Designing a minibinder against an ester cyclase

A methionine, carrying its flexible, nonpolar side chain on a loop, is the most distinctive residue of the site considered here. It belongs to the target, an ester cyclase from unclassified Acidobacteriota. All the structures and binding outcomes that follow are computed, and none has been measured.

Target sequence: MLDSVTRRRRTILMSAENKAIVRRLYGEVWNGRRLEIVNEIISPSHALHDNNTPGSSIGPEHYKRTVTRFLTGFPDLRFSIEDVVAEEEKLAVSWNFSGTHKGKYMGISATNTKVSVDGITIHHIVNGKIMDSYVSWDALGMMQQLGAVPATGKAKDASAP

Starting minibinder, 63 residues: VTADDLRFYIAHIRRFIRNVLADGDPGDDDREDYRTYVYLLAKTQRALVRQVAEDARRMGLGL

The two are predicted to dock like this:
Amino acid sequence: MLDSVTRRRRTILMSAENKAIVRRLYGEVWNGRRLEIVNEIISPSHALHDNNTPGSSIGPEHYKRTVTRFLTGFPDLRFSIEDVVAEEEKLAVSWNFSGTHKGKYMGISATNTKVSVDGITIHHIVNGKIMDSYVSWDALGMMQQLGAVPATGKAKDASAP
Amino acid sequence: VTADDLRFYIAHIRRFIRNVLADGDPGDDDREDYRTYVYLLAKTQRALVRQVAEDARRMGLGL
């Protein structure tokens, strides 16, 4: 019924559409602070799986709360997309998160430390909506960066255990 | 990452957990951070066990 040229063209179009959704998530929501866009691109049943959090977190409201909590800790945060690999409904995004610790995050008061953390997220996209996301990132490494810099005084001397 | 780094982080996590448990009315952010830290505590303790085993191999079993 469908020839190989038609199937290949559909795959290219679907991949481009799904890449655009992912670029809106990082560019408009995270980097642009446009939290209401989450409702447009995140499914109401979206499951967020983070390798540093038990189980999964459901829905756009929890996703927006996650963004807000990071913005509180790191008001200048920015995601940089390093690579996007698309295969049908799945997109793997290699990213860097950077920011300056200017607010409370995970019980740690502002240290003014700059942090940089790499990560990978796999998104499952169906009918223009992100249905679930699997995030893998080094939260322990970020917390070590924060703990190596004192809240006041000299950086290395005050980061003692 | 050293074993002492991991011990330091474990101590921080335990302090946070203790403070939340002692709070009669913790806020939503503290409750969510508590759940994450309970999970991270387990991961960090396993990382410490692995690091101590690696350190022991470098010091003792190379003989």
């Amino acid at each position: 019924m469908l020839d190989s040229v038609t199937r290949r063209r559909r795959t290219i179009l679907m991949s481009a559409e799904n890449k655009a959704i992912v670029r809106r998530l990082y560019g408009e929501v995270w980097n642009g602070r446009r939290l209401e866009i989450v409702n447009e691109i995140i499914s109401p049943s979206h499951a967020l799986h983070d390798n540093n959090t038990p189980g999964s977190s459901i829905g756009p409201e929890h996703y927006k709360r996650t963004v807000t909590r990071f913005l509180t800790g790191f008001p200048d945060l920015r995601f940089s997309i390093e690579d996007v690999v698309a295969e049908e409904e799945k997109l793997a995004v290699s990213w860097n998160f950077s920011g300056t610790h200017k607010g409370k995050y995970m019980g740690i008061s502002a240290t003014n430390t700059k942090v940089s953390v790499d990560g990978i997220t796999i998104h499952h996209i169906v009918n223009g909506k992100i249905m679930d996301s699997y995030v893998s990132w080094d939260a322990l490494g970020m917390m070590q960066q924060l703990g190596a810099v004192p809240a006041t005084g000299k950086a290395k001397d005050a980061s003692a255990p | 990452v050293t074993a002492d780094d991991l011990r330091f982080y474990i101590a921080h996590i335990r302090r946070f957990i203790r403070n939340v448990l002692a709070d009669g009315d913790p806020g939503d952010d503290d409750r969510e951070d508590y759940r994450t830290y309970v999970y991270l505590l387990a991961k960090t303790q396993r990382a410490l066990v692995r690091q101590v085993a690696e350190d022991a191999r470098r010091m003792g079993l190379g003989l």

Each trial makes one or more substitutions in the working design, meaning the best binder so far, and is judged against it.

Trial 1, H12L/F16W in the binder's first helix, scores below the starting design. Position 12 becomes more hydrophobic and position 16 bulkier, but neither design can be placed reliably on the target, so no contacts explain the difference.

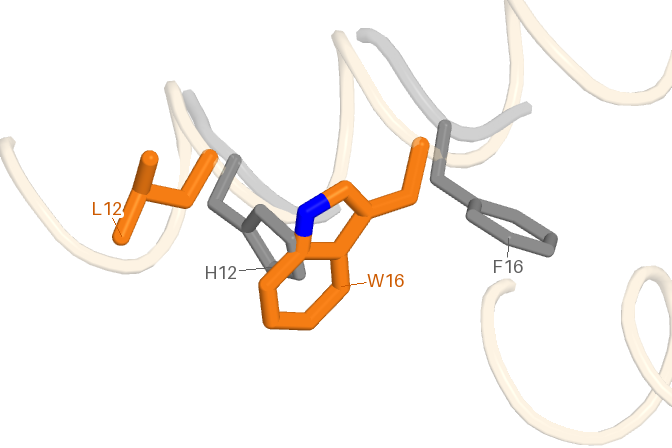
H12L/F16W, with old side chains gray and new ones orange; target residues, blue in close-ups, are too distant to appear here. Here and below, any dashes link polar atoms that lie close in one sampled model; a bond that most other predictions lack is treated as absent in the text.

In trial 2, F16Y, predicted binding is reduced. Tyrosine adds only a hydroxyl to the ring, and with the binder's placement still uncertain, the cause is unclear.

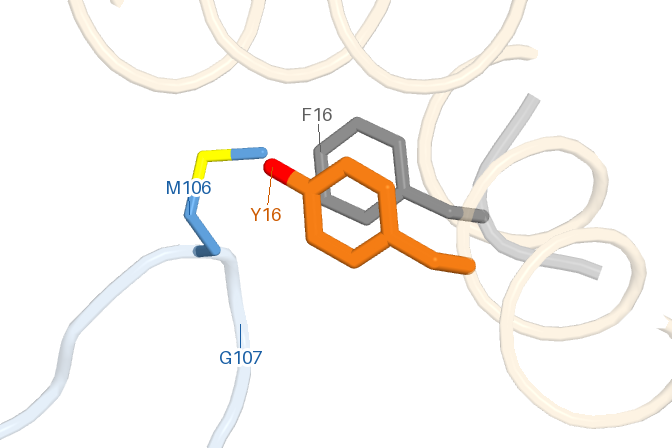
F16Y beside target M106 and G107.

Trial 3, H12F/T36I, scores far above the start and becomes the working design. The binder now takes a definite position: F12 on its first helix rests against target I108 and M143, while I36 on its second meets target T53 and M106. Replacing two polar side chains with hydrophobic ones plausibly lets both helices bury nonpolar target surface, though this trial cannot divide the credit between them.

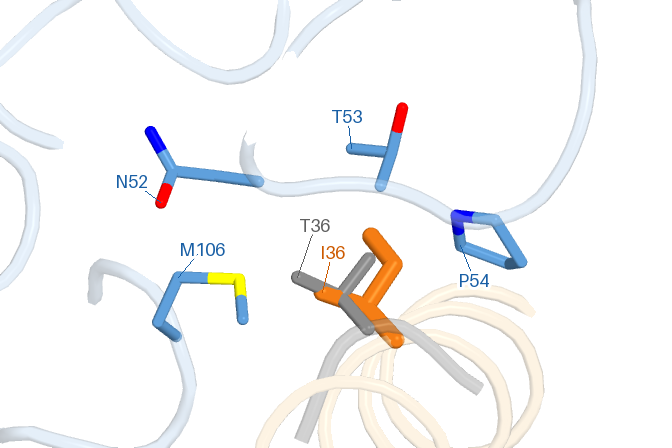
T36I with target N52, T53, P54 and M106.

Trial 4, L6G/R35K, is predicted to be severely damaging. Binder L6 in the first helix only grazes target L140, as R35 in the second does target P54, yet the variant has no reliable placement. Glycine may destabilize its helix, but its effect cannot be separated from the lysine's.

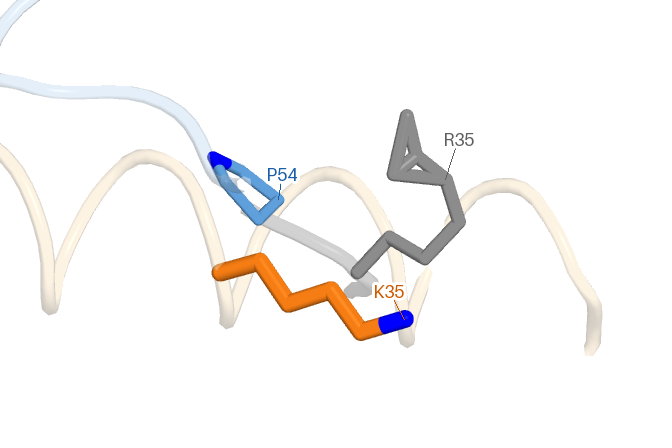
R35K near target P54, with the variant overlaid on the earlier design's pose.

With E32Q in the second helix, trial 5, the modelled interface deteriorates. The glutamate brushes target H62 and R69, whereas the similarly sized but neutral glutamine lies against R69. That firmer contact does not explain the decline.

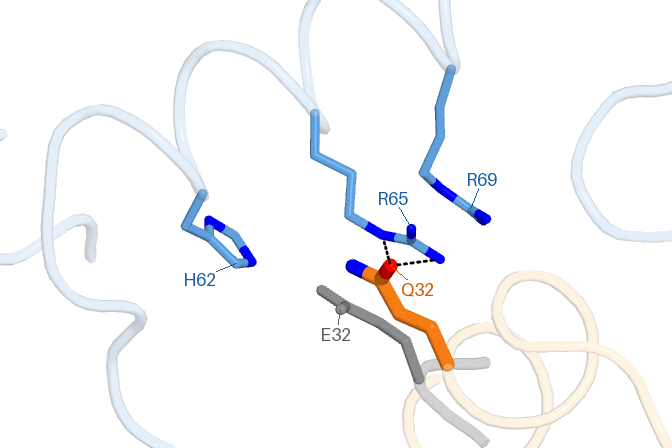
E32Q with target H62, R65 and R69.

Trial 6, D29W, leaves predicted binding essentially unchanged and is not kept. This second-helix aspartate forms a salt bridge with target R69, while tryptophan finds no lasting partner. Elsewhere, binder D5 gains contact with target T152. Either the bridge is dispensable or that gain offsets its loss.

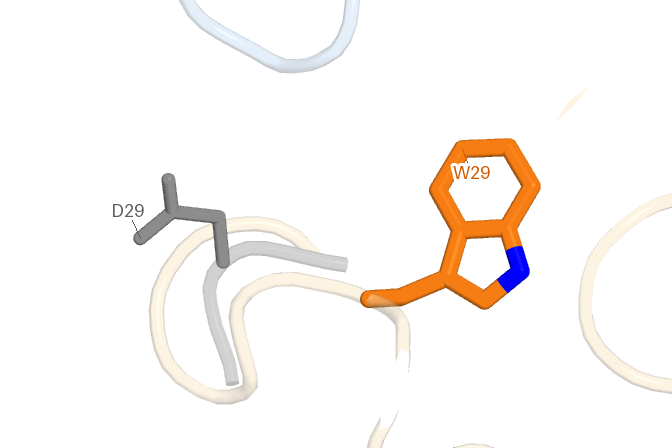
D29W, with the old binder overlaid on the new pose and no target residue near enough to draw.

L40V, in trial 7, scores far below the working design. Leucine reaches from the second helix to target N52, and with valine the binding arrangement becomes uncertain. Valine is shorter and branches closer to the backbone, so it may both miss the contact and suit the helix less well.

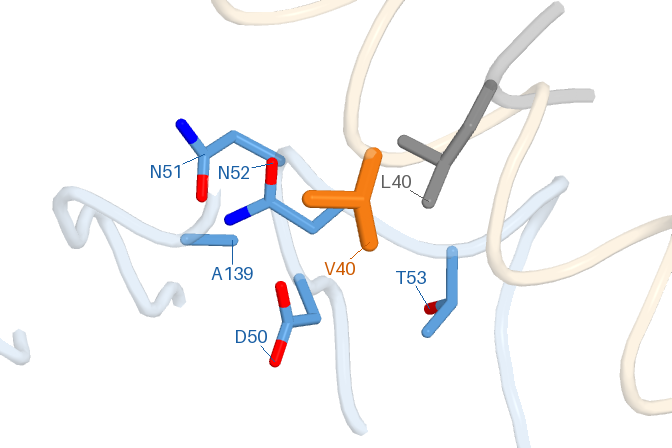
L40V overlaid on the earlier design's pose, with target D50, N51, N52, T53 and A139.

Trial 8 makes Y37W in the second helix, and predicted binding is reduced. Both rings lie against target M106 and hydrogen-bond to its backbone, and tryptophan also reaches target I108 and M143. The binder shifts, bringing its Y9, F12 and F16 against target Q144, G147 and I108 respectively, but breaking the salt bridge from its D30 to target K104. The extra packing apparently does not repay the rearrangement.

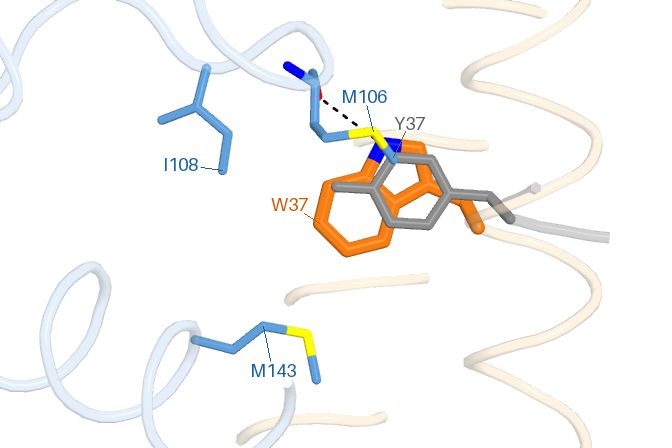
Y37W with target M106, I108 and M143.

In trial 9, Y39L, the modelled interface deteriorates sharply. This second-helix tyrosine spreads across target N52, T53 and P54 and hydrogen-bonds to the backbone of N51. Leucine offers neither a flat ring nor a hydroxyl, which may be why the variant has no dependable placement.

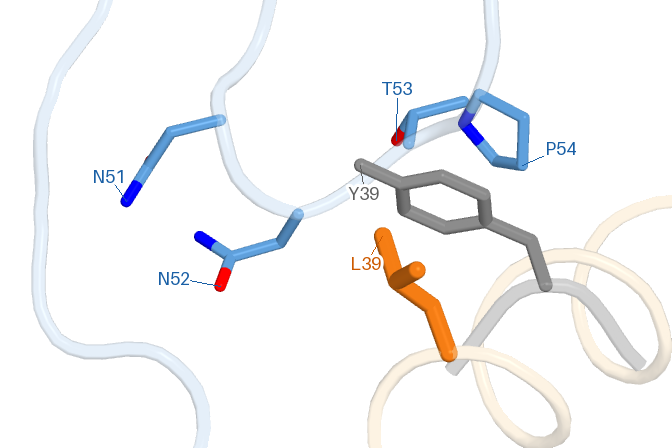
Y39L beside target N51, N52, T53 and P54.

Trial 10, F12K, is predicted to be highly damaging. Phenylalanine covers target I108 and M143, whereas the lysine variant cannot be positioned with confidence. Burying a charge against these nonpolar side chains is probably costly, supporting a hydrophobic role for binder position 12.

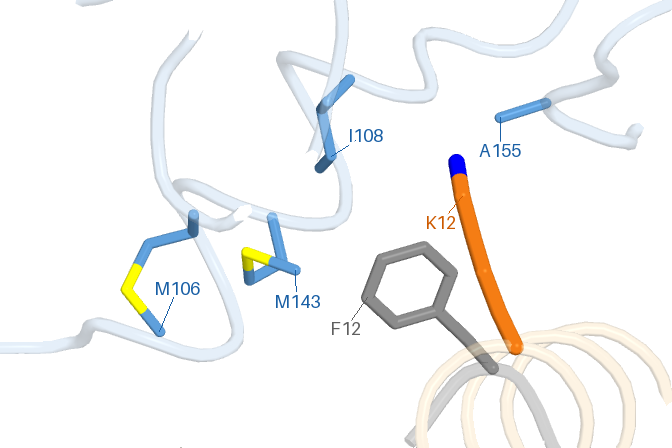
F12K with target M106, I108, M143 and A155.

D33V, the substitution in trial 11, is predicted to be tolerated but brings no gain and is not carried forward. Valine preserves this second-helix position's contact with target M106 while giving up a salt bridge to target R69. Binder D29 is still available to pair with that arginine, so the two aspartates may cover for each other.

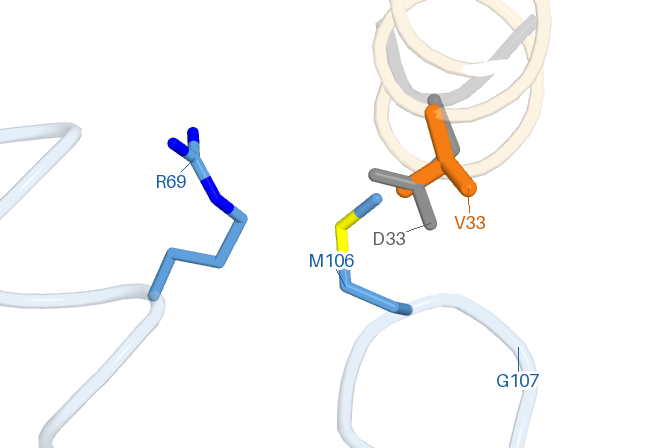
D33V with target R69, M106 and G107.

Trial 12 introduces L21E in the first helix, and predicted binding is improved. Neither side chain makes steady contact with the target. Elsewhere, binder D5 gains a hydrogen bond to the backbone of target G153, and binder R35 settles against target P54. The benefit seems indirect, perhaps because glutamate suits a water-facing position better than leucine. L21E joins the working design.

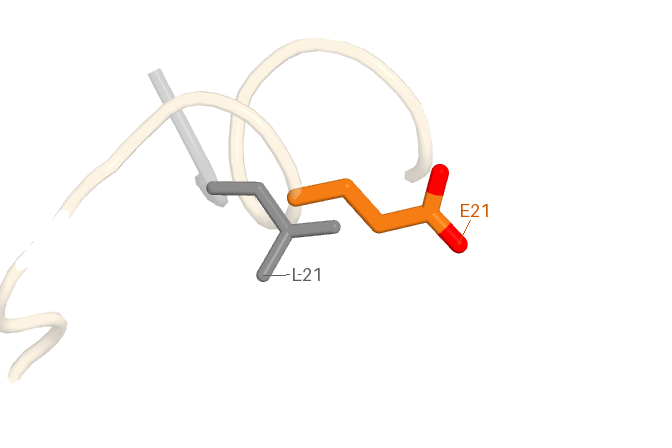
L21E, with no target residue close enough to show.

Trial 13, Y37K, scores far below this new working design. Tyrosine's packing and backbone hydrogen bond at target M106 give way to an uncertain placement. Since both a flexible, charged chain and the larger tryptophan fare worse, this position appears to favor tyrosine's particular size and shape.

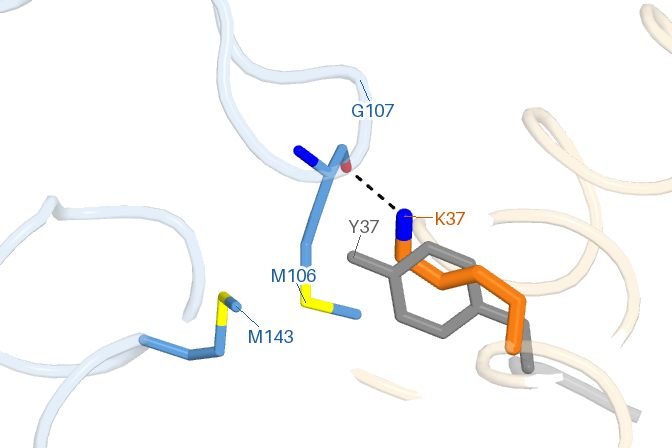
Y37K with target M106, G107 and M143.

With D4S/K43Y in trial 14, predicted binding is greatly reduced. Binder D4, in the first helix, lightly touches target T152, and K43, in the second, hydrogen-bonds to the backbone of target N51. Neither replacement holds a contact, and both contacts gained with L21E disappear. Losing the lysine's hydrogen bond is a plausible cause, but neither substitution is tested alone.

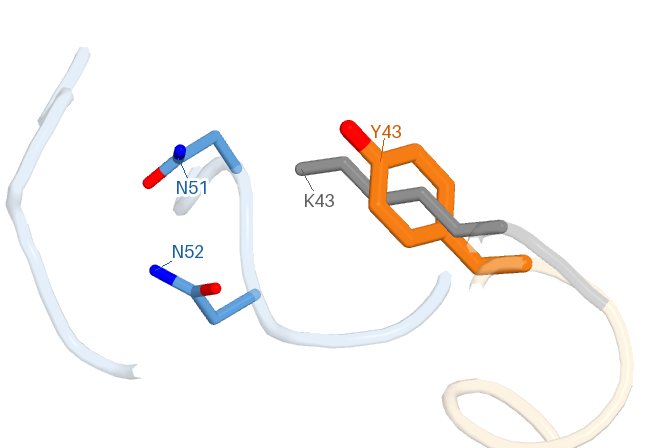
K43Y beside target N51 and N52.

Trial 15, F8K/Y9W in the first helix, is predicted to be damaging. Binder F8 contacts target P150 and T152, while lysine retains only P150. Tryptophan meets the same target residues as Y9, namely L140, M143 and V149, and binder D5 loses its hydrogen bond to target G153. Either substitution could be responsible.

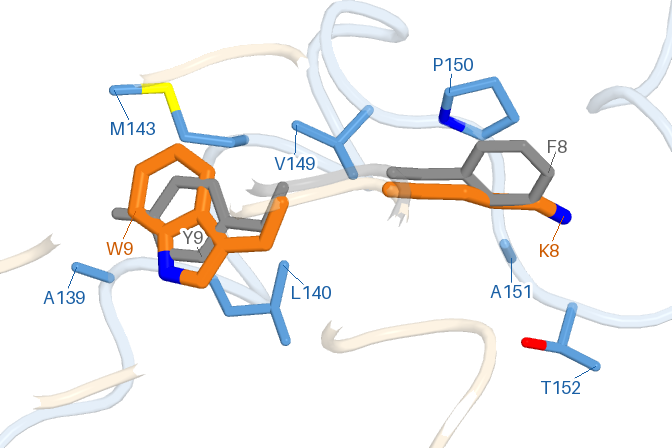
F8K/Y9W among target residues including L140, M143, V149, P150 and T152.

In trial 16, F8N is predicted to be advantageous, and it enters the working design. Like lysine, the small, neutral asparagine keeps the contact with target P150 and loses T152, so that loss alone is unlikely to explain the previous trial. A large ring seems unnecessary here, although the contacts do not show why asparagine does better.

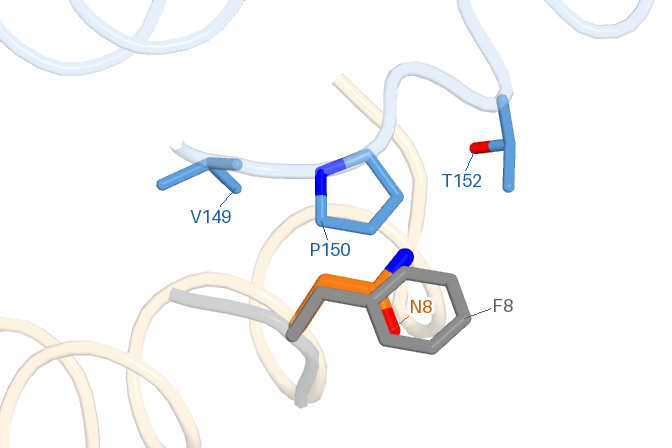
F8N with target V149, P150 and T152.

Trial 17, M59L, scores about level with the working design and is not kept. Neither residue engages the target from this far end of the second helix, which fits the neutral result of exchanging similar nonpolar side chains.

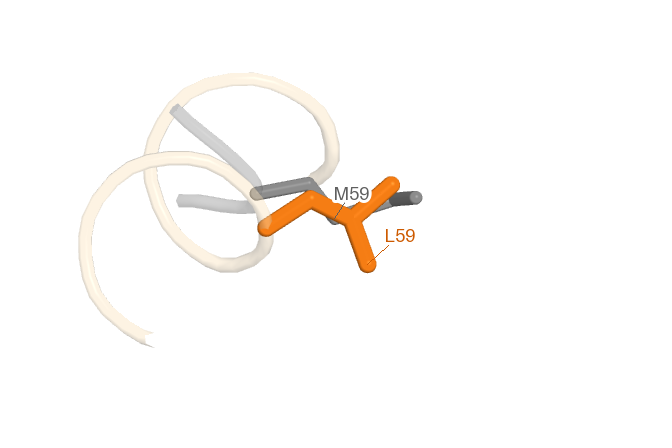
M59L, with no target residue near enough to appear.

After E32I in trial 18, predicted binding is about the same, and glutamate stays. Both side chains merely skim target R69. Because isoleucine also removes the negative charge, charge loss alone is a poor explanation for the earlier decline with E32Q.

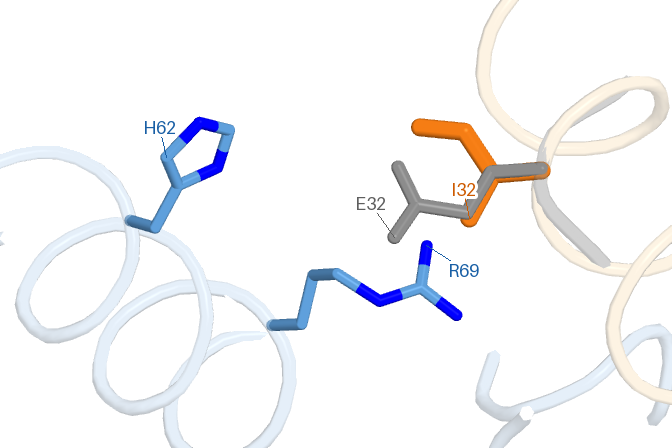
E32I near target H62 and R69.

The best design overall carries F8N/H12F/L21E/T36I. It scores far above the start, and its interface is predicted with confidence.

Final sequence: VTADDLRNYIAFIRRFIRNVEADGDPGDDDREDYRIYVYLLAKTQRALVRQVAEDARRMGLGL

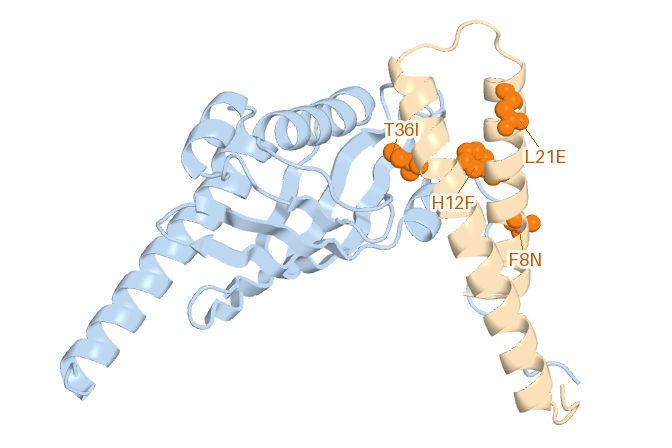
The whole final complex, with the target pale blue, the binder pale orange and the side chains that differ from the start as orange spheres.

The predictions favor a hydrophobic center shared between two binder helices. On the first, F12 lies against target I108, A148 and V149 in the final model, flanked by Y9 on target L140 and V149 and by F16 on target G107. On the second, I36 meets target T53 and M106, and L40 reaches target N52. Tyrosine is favored at binder positions 37 and 39, where it combines ring packing with hydrogen bonds to the target backbone at M106 and N51 respectively.

Around this center, the models favor polar side chains. Binder K43 hydrogen-bonds to the backbone of target N51, binder T2 and D5 to target T152, and D5 also to target Q144. Binder D29 and D33 pair with target R69, though each can be replaced singly, and D30 pairs with target K104. Asparagine is preferred to phenylalanine at binder position 8, and glutamate to leucine at position 21, away from the interface.

The predictions argue against lysine at binder position 12 or 37, a larger ring at 37, leucine at 39, the shorter valine at 40 and glutamine at 32. They also disfavor L6G/R35K, D4S/K43Y and F8K/Y9W, without showing which member of each pair is to blame.